# Side-chain replacements in a minibinder against a chloramphenicol resistance protein

A phenylalanine on a strand of the chloramphenicol resistance protein offered its aromatic ring to a 75-residue helical minibinder, at a site of strands bordered by loops and a helix.

Target sequence: MTPIETIKNWIATYPGHNILSEFSVDYTDQIPANGGIFPDGLTEVSRTQDVTGDTLVQNQYNFGLYYVFEKSPGDDEGAEINADWIMDFQEWVQEQSVTGQCPEFGDRTTEIKAQNGSMYDANAEGLATYMVQLSVSFEKTYSKGVN

Starting binder: MSKVDKMLEKLKKRMKEKDELNFANAMEVIGEVLKEESDLSKKEYAEFIHRAMDVYLELLVESGDEEAAEFAREN

Structure prediction before any mutation:
């Protein structure tokens, strides 16, 4: 299972996921409850060598998530529901992270965070784009002298 | 050539001009192109947003980003 498939399957366990009609990286002309996930790089967070010569690396996968939601003009309740969905997702990610229910990468996933969830842009015809930055921190050990 | 096609060509050119392309910089360019258009329909807006993300991924792959290339092969 690929990293992006792993993240997609994990996001699908979010109870609020059912308002998404499609969650994909592909283009679609369906508008309501549509979004995607994209890579945003791998970052080495730290590197520590133990007394046996093994190197423990802390890495972070970064992802950009976007969602295009429909909001009719004058539908303030709809706009609040969309923003609340993003915040509820961010809170759910936090809960999963602190309770150890993370998607697994490397030897052990240590943290997952959903940050900067906000409305990115809205057009006058009643669509809004929301984005979330998702990061997954994990450990990987490299053995010295192993070929 | 559609309005969205013209916007995507402008977007791709500007993304290529960036010294560093990442999600934040890509979104900034997308926002700039959106601000230059005043009369997008719902369909045009949604099409542009989704296709703009595909352009971003394509450019990451072309730049030799190994993580992006792996994601592109998987999707």
């Amino acid at each position: 299972m690929t990293p992006i498939e792993t993240i997609k399957n994990w996001i699908a366990t979010y109870p609020g996921h059912n308002i998404l009609s499609e969650f994909s990286v592909d283009y679609t002309d369906q508008i309501p409850a549509n979004g995607g996930i994209f890579p945003d790089g791998l970052t080495e967070v730290s590197r520590t060598q133990d007394v046996t010569g093994d190197t423990l690396v802390q890495n972070q996968y970064n992802f950009g998530l976007y969602y295009v939601f429909e909001k009719s003009p004058g539908d303030d309740e709809g706009a609040e529901i969309n923003a609340d969905w993003i915040m509820d997702f961010q809170e759910w990610v936090q809960e999963q992270s602190v309770t150890g229910q993370c998607p697994e990468f490397g030897d052990r996933t240590t943290e997952i965070k959903a940050q900067n969830g906000s409305m990115y842009d809205a057009n006058a015809e009643g669509l809004a784009t929301y984005m979330v930055q998702l990061s997954v921190s994990f450990e990987k050990t490299y053995s010295k002298g192993v070929n | 050539m559609s309005k969205v096609d013209k916007m995507l060509e402008k977007l791709k050119k500007r993304m290529k001009e960036k010294d560093e392309l990442n999600f934040a910089n890509a979104m900034e360019v997308i926002g700039e192109v959106l601000k230059e258009e005043s009369d997008l329909s719902k369909k045009e807006y949604a099409e542009f947003i989704h296709r703009a993300m595909d352009v971003y991924l394509e450019l990451l792959v072309e730049s030799g980003d190994e993580e992006a290339a792996e994601f592109a092969r998987e999707n």

Every statement about binding here rests on computed structures and outcomes, with no experimental measurement behind it. A script made replacements in the best design so far, called the reference, and they were carried forward only when the new design outperformed it.

Initially, binder helix 2 lay against target Tyr120 and Met131, helix 3 reached from Leu127 across Tyr66 to that phenylalanine, Phe38, and helix 4 met Pro39. Below, replaced residues always belong to the binder and their contact partners to the target.

## Helices 2 and 3 across the strands

The first design changed methionine 27 to isoleucine and lysine 43 to leucine. Met27 had rested against Tyr120 and Met131, its backbone hydrogen-bonded to Tyr120, while Lys43 had grazed Asp29 and Ile31. Predicted binding was far weaker, and no reliable complex emerged. A β-branched side chain may have fitted helix 2 poorly, although neither replacement was tested alone.

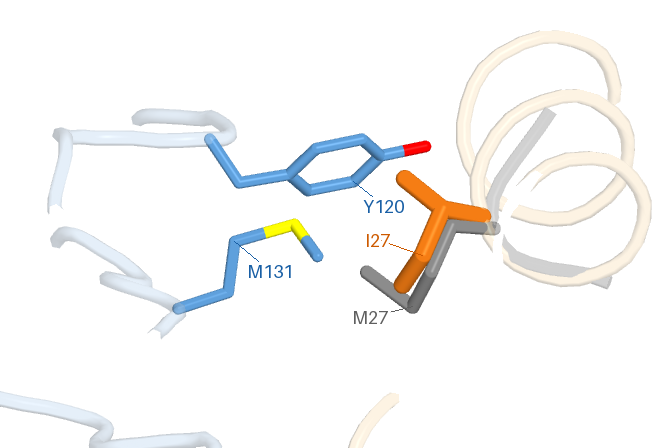
Methionine 27 to isoleucine, overlaid on the reference pose, with the old side chain gray, the new one orange, and target Tyr120 and Met131 blue. Here and below, any dashes link polar atoms that lie close in one sampled model; a bond that most other predictions lack is treated as absent in the text.

Tyrosine 45 to lysine, alanine 46 to leucine and tyrosine 56 to methionine came next. Tyr45 had hydrogen-bonded to Asp121 and Thr129, Ala46 had touched Ile31, and Tyr56 had met Phe38 and bonded to the Pro39 backbone. The design underperformed severely in silico and could not be placed with confidence. Losing both tyrosines plausibly cost ring packing as well as hydrogen bonds.

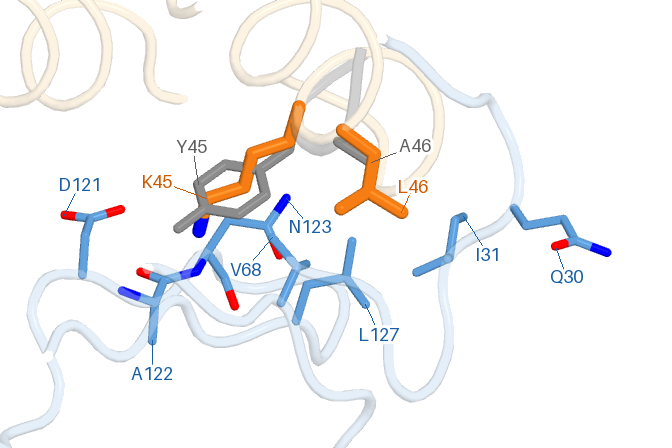
Tyrosine 45 to lysine and alanine 46 to leucine, overlaid on the reference pose near target Ile31, Asp121 and Leu127.

Another design combined methionine 27 to arginine, glutamate 28 to aspartate and tyrosine 56 to tryptophan. Met27 had lain against Tyr120 and Met131, Glu28 had brushed Tyr120, and Tyr56 had engaged Phe38 and Pro39. It was predicted to bind much worse. With no dependable structure, the cause remained unassigned.

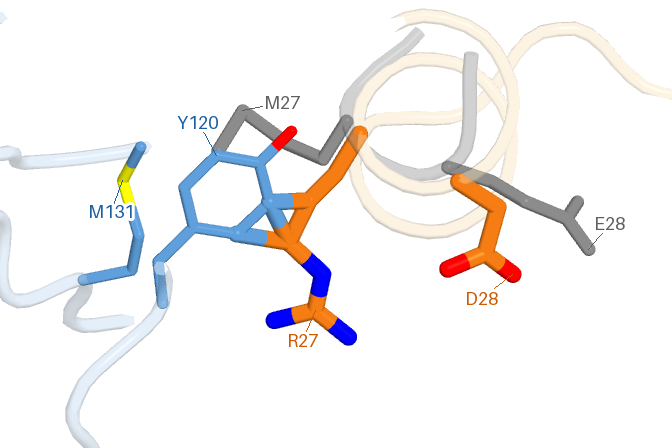
Methionine 27 to arginine and glutamate 28 to aspartate, beside target Tyr120 and Met131.

Lysine 42 to serine was paired with tyrosine 45 to serine. Lys42 had formed a salt bridge with Glu70, and both residues had leaned on Leu127. Predicted binding fell sharply, leaving the binder's position uncertain. Serine was probably too short to replace either the charge pair or the ring.

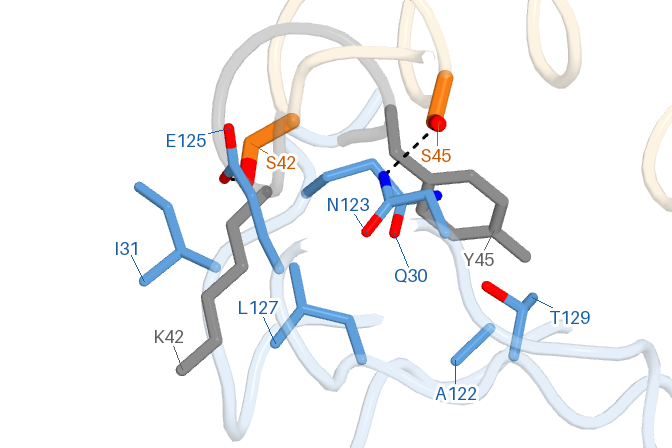
Lysine 42 and tyrosine 45, each changed to serine, near target Asn123, Glu125, Leu127 and Thr129.

Glutamate 20 to lysine altered a loop residue with no lasting partner, while methionine 27 to glutamine altered the contact with Tyr120 and Met131. This pair greatly underperformed in silico and gave no trustworthy complex. The polar amide may have suited that patch less well, though the charge reversal could also have mattered.

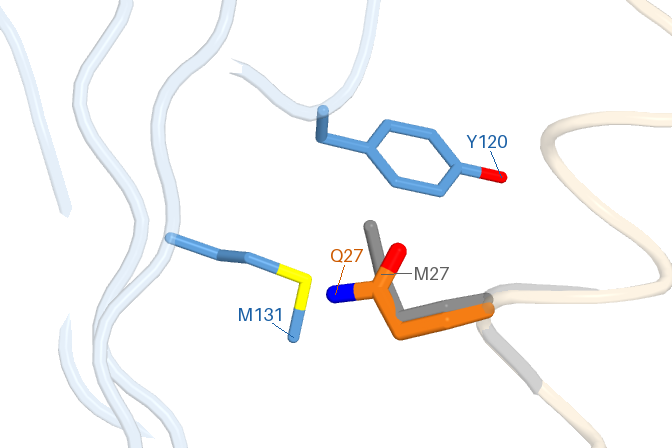
Methionine 27 to glutamine, superimposed on the reference pose beside target Tyr120 and Met131.

The next design carried isoleucine 30 to valine, histidine 50 to aspartate and methionine 53 to phenylalanine. Ile30 had skimmed Tyr120, His50 had hydrogen-bonded to target Asn34 and Tyr66, and Met53 had contacted Phe38 and Tyr66. Binding was predicted to be far worse, with no clear placement. Aspartate may have brought an unfavorable charge against aromatic rings, and phenylalanine lacked methionine's flexibility.

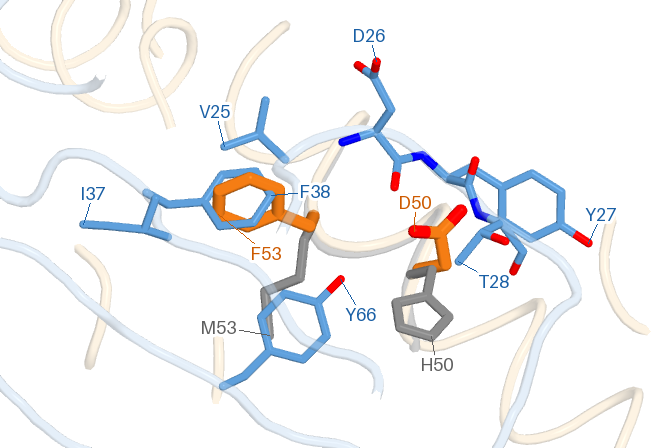
Histidine 50 to aspartate and methionine 53 to phenylalanine, overlaid on the reference pose near target Tyr27, Phe38 and Tyr66.

Lysine 42 to arginine, lysine 43 to arginine and glutamate 47 to aspartate preserved every charge. Lys42 had paired with Glu70, Lys43 had lightly touched Asp29 and Ile31, and Glu47 had met target Tyr27. Predicted binding was much weaker and the complex unresolved, suggesting that side-chain length and shape mattered beyond charge.

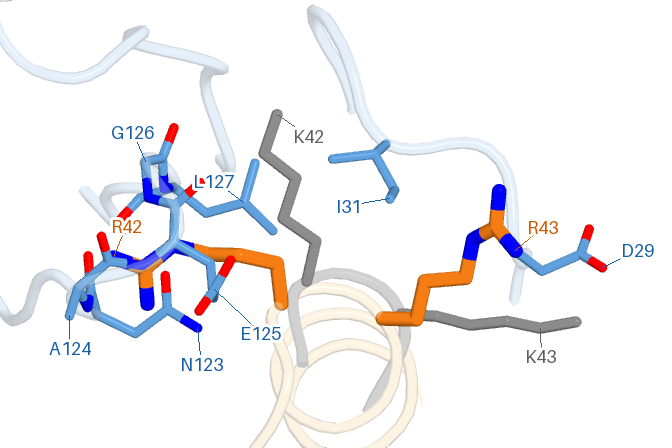
Lysines 42 and 43, each changed to arginine, overlaid on the reference pose near target Asp29, Ile31, Glu125 and Leu127.

Methionine 27 to glutamine recurred, now with serine 41 to threonine. Met27 had adjoined Tyr120 and Met131, whereas Ser41 had only grazed Asn123 and Glu125. The design underperformed heavily in silico, without a reliable pose. This repetition cast suspicion on Gln27, though it did not isolate it.

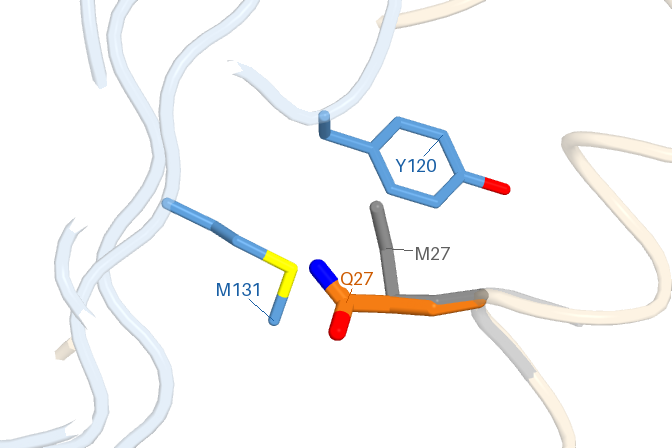
Methionine 27 to glutamine, laid onto the reference pose with target Tyr120 and Met131.

Methionine 27 to lysine was then combined with lysine 35 to glutamate and tyrosine 56 to tryptophan. Met27 had touched Tyr120 and Met131, Lys35 had lacked a steady partner, and Tyr56 had engaged Phe38 and Pro39. This design was predicted to bind better and became the reference, with all three replacements carried forward.

Lys27 kept the backbone bond to Tyr120 and the packing against Met131, while Glu35 just reached Asn123. Trp56 gave up the Pro39 hydrogen bond but spanned Phe38 and Asp40. Elsewhere, binder Phe23, Ile30 and Leu34 gained contacts with Val132, Met131 and Tyr120, respectively, and Glu74 lost its packing against Thr2. The broader ring and a better-seated helix 2 may have helped. However, Trp56 had also appeared in the much poorer design containing Arg27 and Asp28, so the gain could be credited only to the combination.

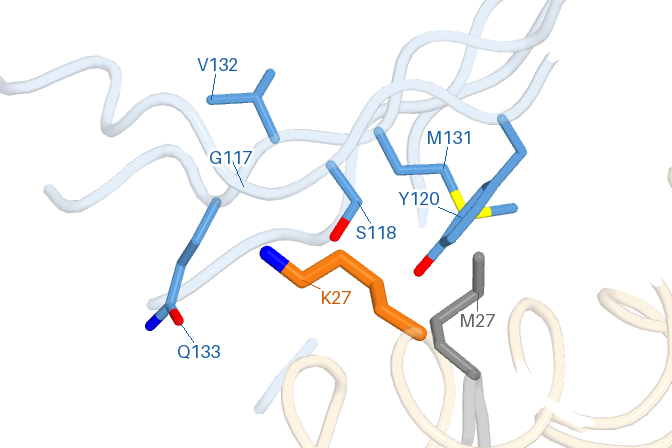
Methionine 27 to lysine, among target Ser118, Tyr120, Met131 and Gln133.

## The Asn123 loop and the neighboring strands

Leucine 34 to phenylalanine, leucine 40 to methionine and leucine 60 to phenylalanine followed. Leu34 had rested on Tyr120, the backbones of Leu34 and Leu40 had bonded to Asn123, and Leu60 had brushed Pro39. Predicted binding was far weaker. Phe34 still met Tyr120, Phe60 lay against Pro39 and Asp40, and binder Phe23 and Lys27 gained contacts. Yet those Asn123 bonds disappeared, binder Leu57 and Phe71 left Phe38, and Glu67 left Pro39. The added bulk may have shifted the binder on its site.

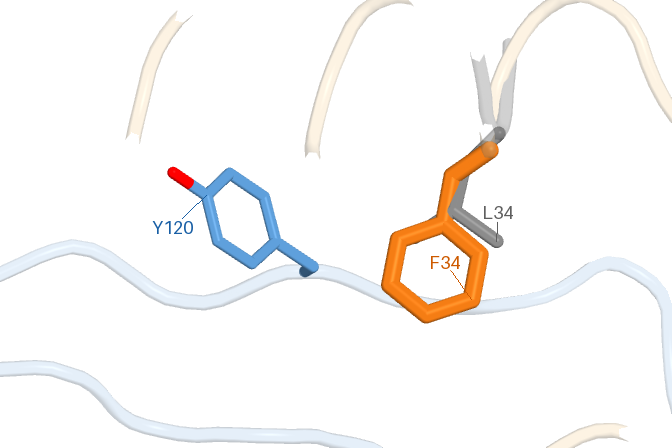
Leucine 34 to phenylalanine, beside target Tyr120.

Glutamate 47 to arginine and arginine 51 to tyrosine changed helix 3 residues that had no persistent target contact in this reference. The design was predicted to bind far worse, and its placement was unreliable. The contacts did not explain this result.

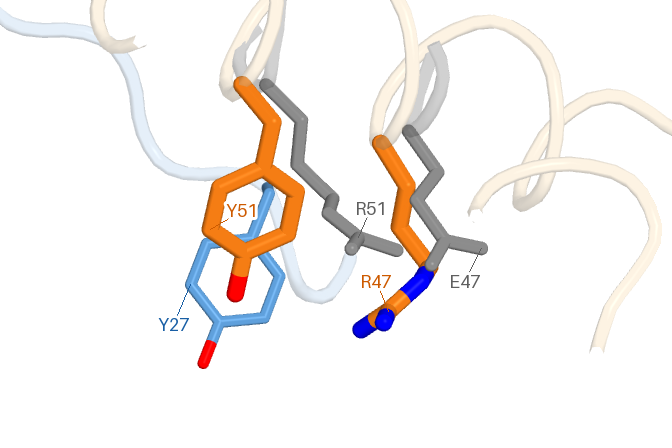
Glutamate 47 to arginine and arginine 51 to tyrosine, with target Tyr27.

Leucine 11 to valine accompanied lysine 27 to methionine and tyrosine 45 to methionine. Leu11 had no regular partner, Lys27 had met Tyr120 and Met131, and Tyr45 had bonded to Tyr120 and Thr129 amid Ala124, Leu127 and Ala128. In silico, the design underperformed by a wide margin, yielding no credible pose. Because the starting binder had accommodated Met27, losing the tyrosine seemed the likelier cause.

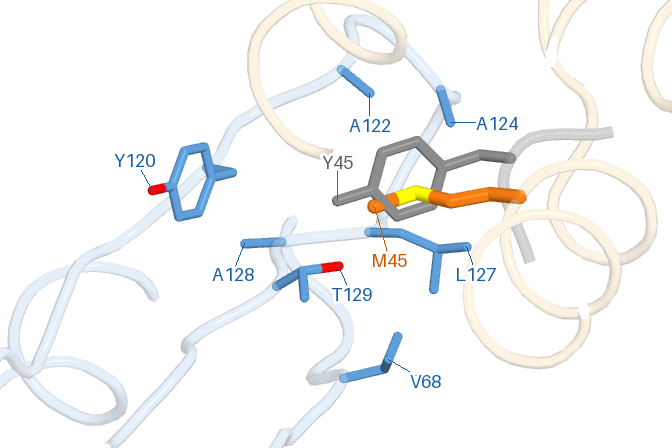
Tyrosine 45 to methionine, among target Tyr120, Ala124, Leu127 and Thr129.

Glutamate 28 to proline was joined by glutamate 74 to asparagine. Glu28 had grazed Tyr120, and Glu74 had sat near the similarly charged Glu5. Predicted binding dropped steeply, with no dependable complex. Proline, lacking a backbone amide hydrogen, may have disrupted helix 2 and outweighed any relief from repulsion.

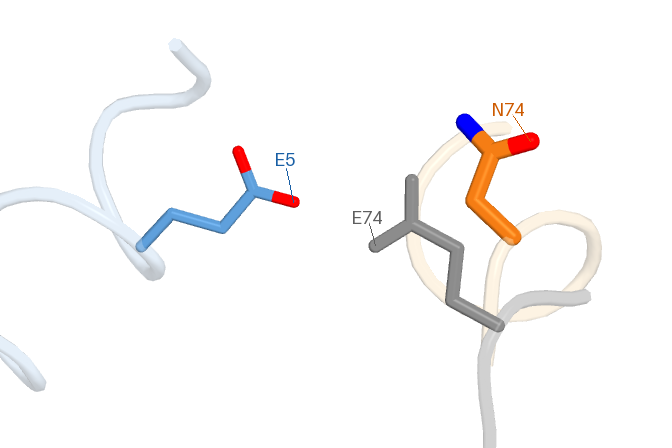
Glutamate 74 to asparagine, overlaid on the reference pose near target Glu5.

Lysine 27 to methionine, glutamate 28 to proline and tyrosine 45 to histidine each altered a residue that had touched Tyr120. The design was predicted to bind much worse and could not be positioned reliably. Proline was again suspect, and the shorter histidine probably could not reproduce tyrosine's hydrogen bonds.

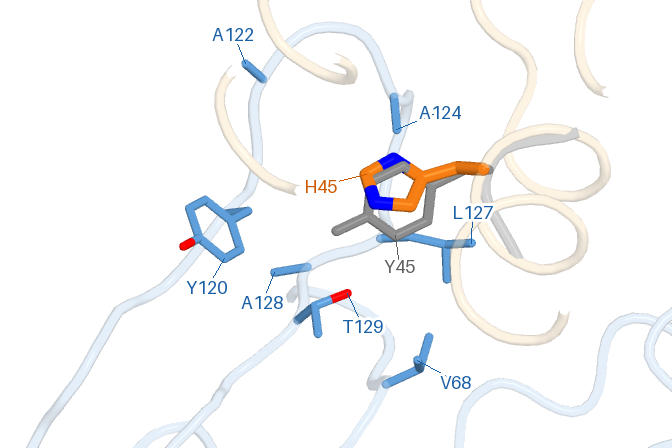
Tyrosine 45 to histidine, superimposed on the reference pose among target Tyr120, Leu127 and Thr129.

Phenylalanine 23 to leucine came with glutamate 37 to tyrosine. Phe23 had nestled among Asp40, Gly64, Met131 and Val132, while the Glu37 backbone had bonded to Asn123. Predicted binding was far weaker and the arrangement uncertain. Leucine may have underfilled the space over Gly64, which has no side chain, although the loop replacement could have contributed.

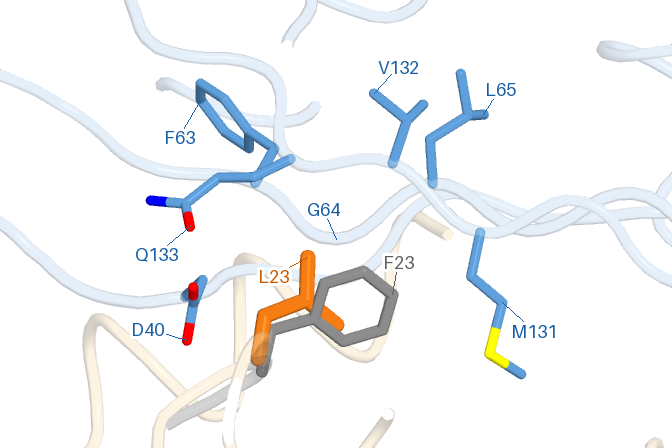
Phenylalanine 23 to leucine, overlaid on the reference pose among target Asp40, Gly64, Met131 and Val132.

Within helix 3, one design changed glutamate 44 to threonine, alanine 46 to lysine and methionine 53 to glutamine. Glu44 had no stable contact, Ala46 had skimmed target Tyr27 and Leu127, and Met53 had lain against Phe38 and Tyr66. It strongly underperformed in silico, with no convincing pose. An amide on the aromatic patch, or crowding by lysine, could have been responsible.

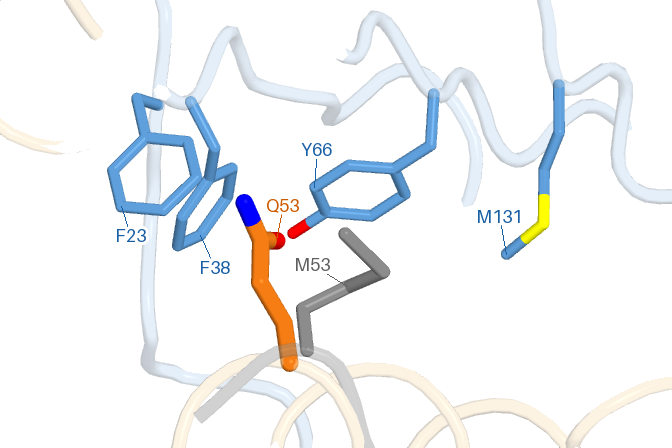
Methionine 53 to glutamine, laid onto the reference pose near target Phe23, Phe38, Tyr66 and Met131.

Glycine 31 to alanine and leucine 40 to phenylalanine both added volume. Gly31 had lightly touched Tyr120, and Leu40 had bonded to Asn123, backbone to backbone. Much weaker binding was predicted, and no secure placement emerged. Either larger residue might have hindered the close approach to the target.

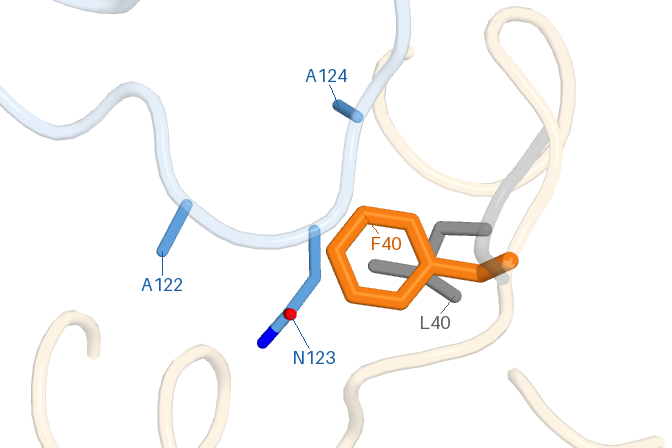
Leucine 40 to phenylalanine, overlaid on the reference pose beside target Ala122, Asn123 and Ala124.

## The Pro39 edge and the Met131 patch

Aspartate 54 to methionine was combined with leucine 60 to arginine. Asp54 had lacked a steady partner, and Leu60 had only brushed Pro39. The design was predicted to bind far better, and both replacements entered the reference. Met54 settled against Phe38, Arg60 hydrogen-bonded to the Pro39 backbone, and binder Glu67 gained packing against Gly41 and a bond to its backbone. Methionine probably extended the nonpolar cover over Phe38, while arginine supplied a donor that leucine lacked. Their separate contributions were not established.

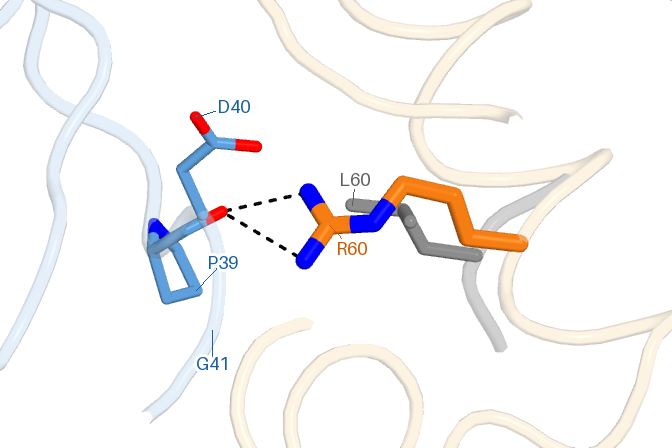
Leucine 60 to arginine, beside target Pro39, Asp40 and Gly41.

Lysine 27 to arginine, serine 38 to aspartate and arginine 60 to glutamine were made together. Lys27 had bonded to Asn116 and Tyr120 and rested on Met131, Ser38 had grazed Asn123, and Arg60 had bonded to Pro39. Predicted binding was weaker, so the reference stood. Arg27 bonded to Ser118 and the backbones of Asn116 and Met131, but lost the Tyr120 bond and Met131 packing. Asp38 remained marginal, and Gln60 kept the Pro39 bond. Binder Leu57 gained Pro39, whereas Leu34 lost Tyr120 and Glu67 lost Gly41. The new contacts apparently did not compensate for those surrendered.

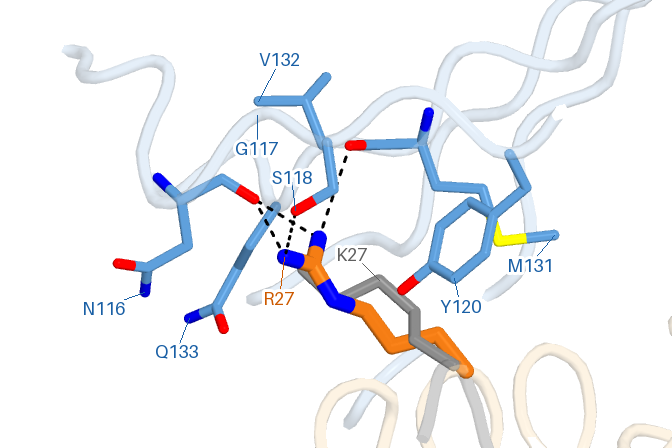
Lysine 27 to arginine, among target Asn116, Ser118, Tyr120 and Met131.

## The interface as a whole

The best design carried Lys27, Glu35, Met54, Trp56 and Arg60. It was predicted to bind far better than the starting binder, and its interface was modelled with confidence.

Final binder: MSKVDKMLEKLKKRMKEKDELNFANAKEVIGEVLEEESDLSKKEYAEFIHRAMMVWLELRVESGDEEAAEFAREN

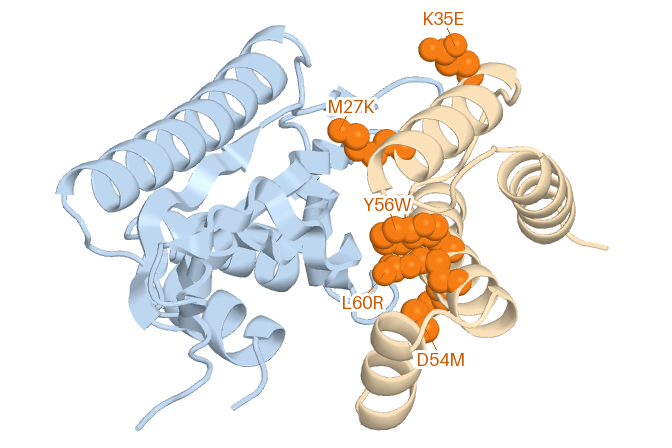
The final complex, with the target pale blue, the binder pale orange, and side chains differing from the start as orange spheres.

The predictions favored broad nonpolar cover of target Phe38, supplied by binder Met53, Met54, Trp56, Leu57 and Phe71. Beside it, they favored long polar side chains, Arg60 and Glu67, reaching the target backbone at Pro39 and Gly41. The preferred interface also held a phenylalanine at binder position 23 over Gly64, a lysine at 27 along Met131 and a tyrosine at 45 bonded to Tyr120 and Thr129. Binder Lys42 paired with Glu70, and Ile49 and His50 met Tyr66.

Because replacements always came in groups, these preferences remained inferences. Within that limit, the predictions favored avoiding smaller side chains at binder positions 23 and 45, glutamine at 27 or 53, proline within helix 2, and extra bulk at 31, 34 and 40, where the binder approached target Tyr120 and Asn123.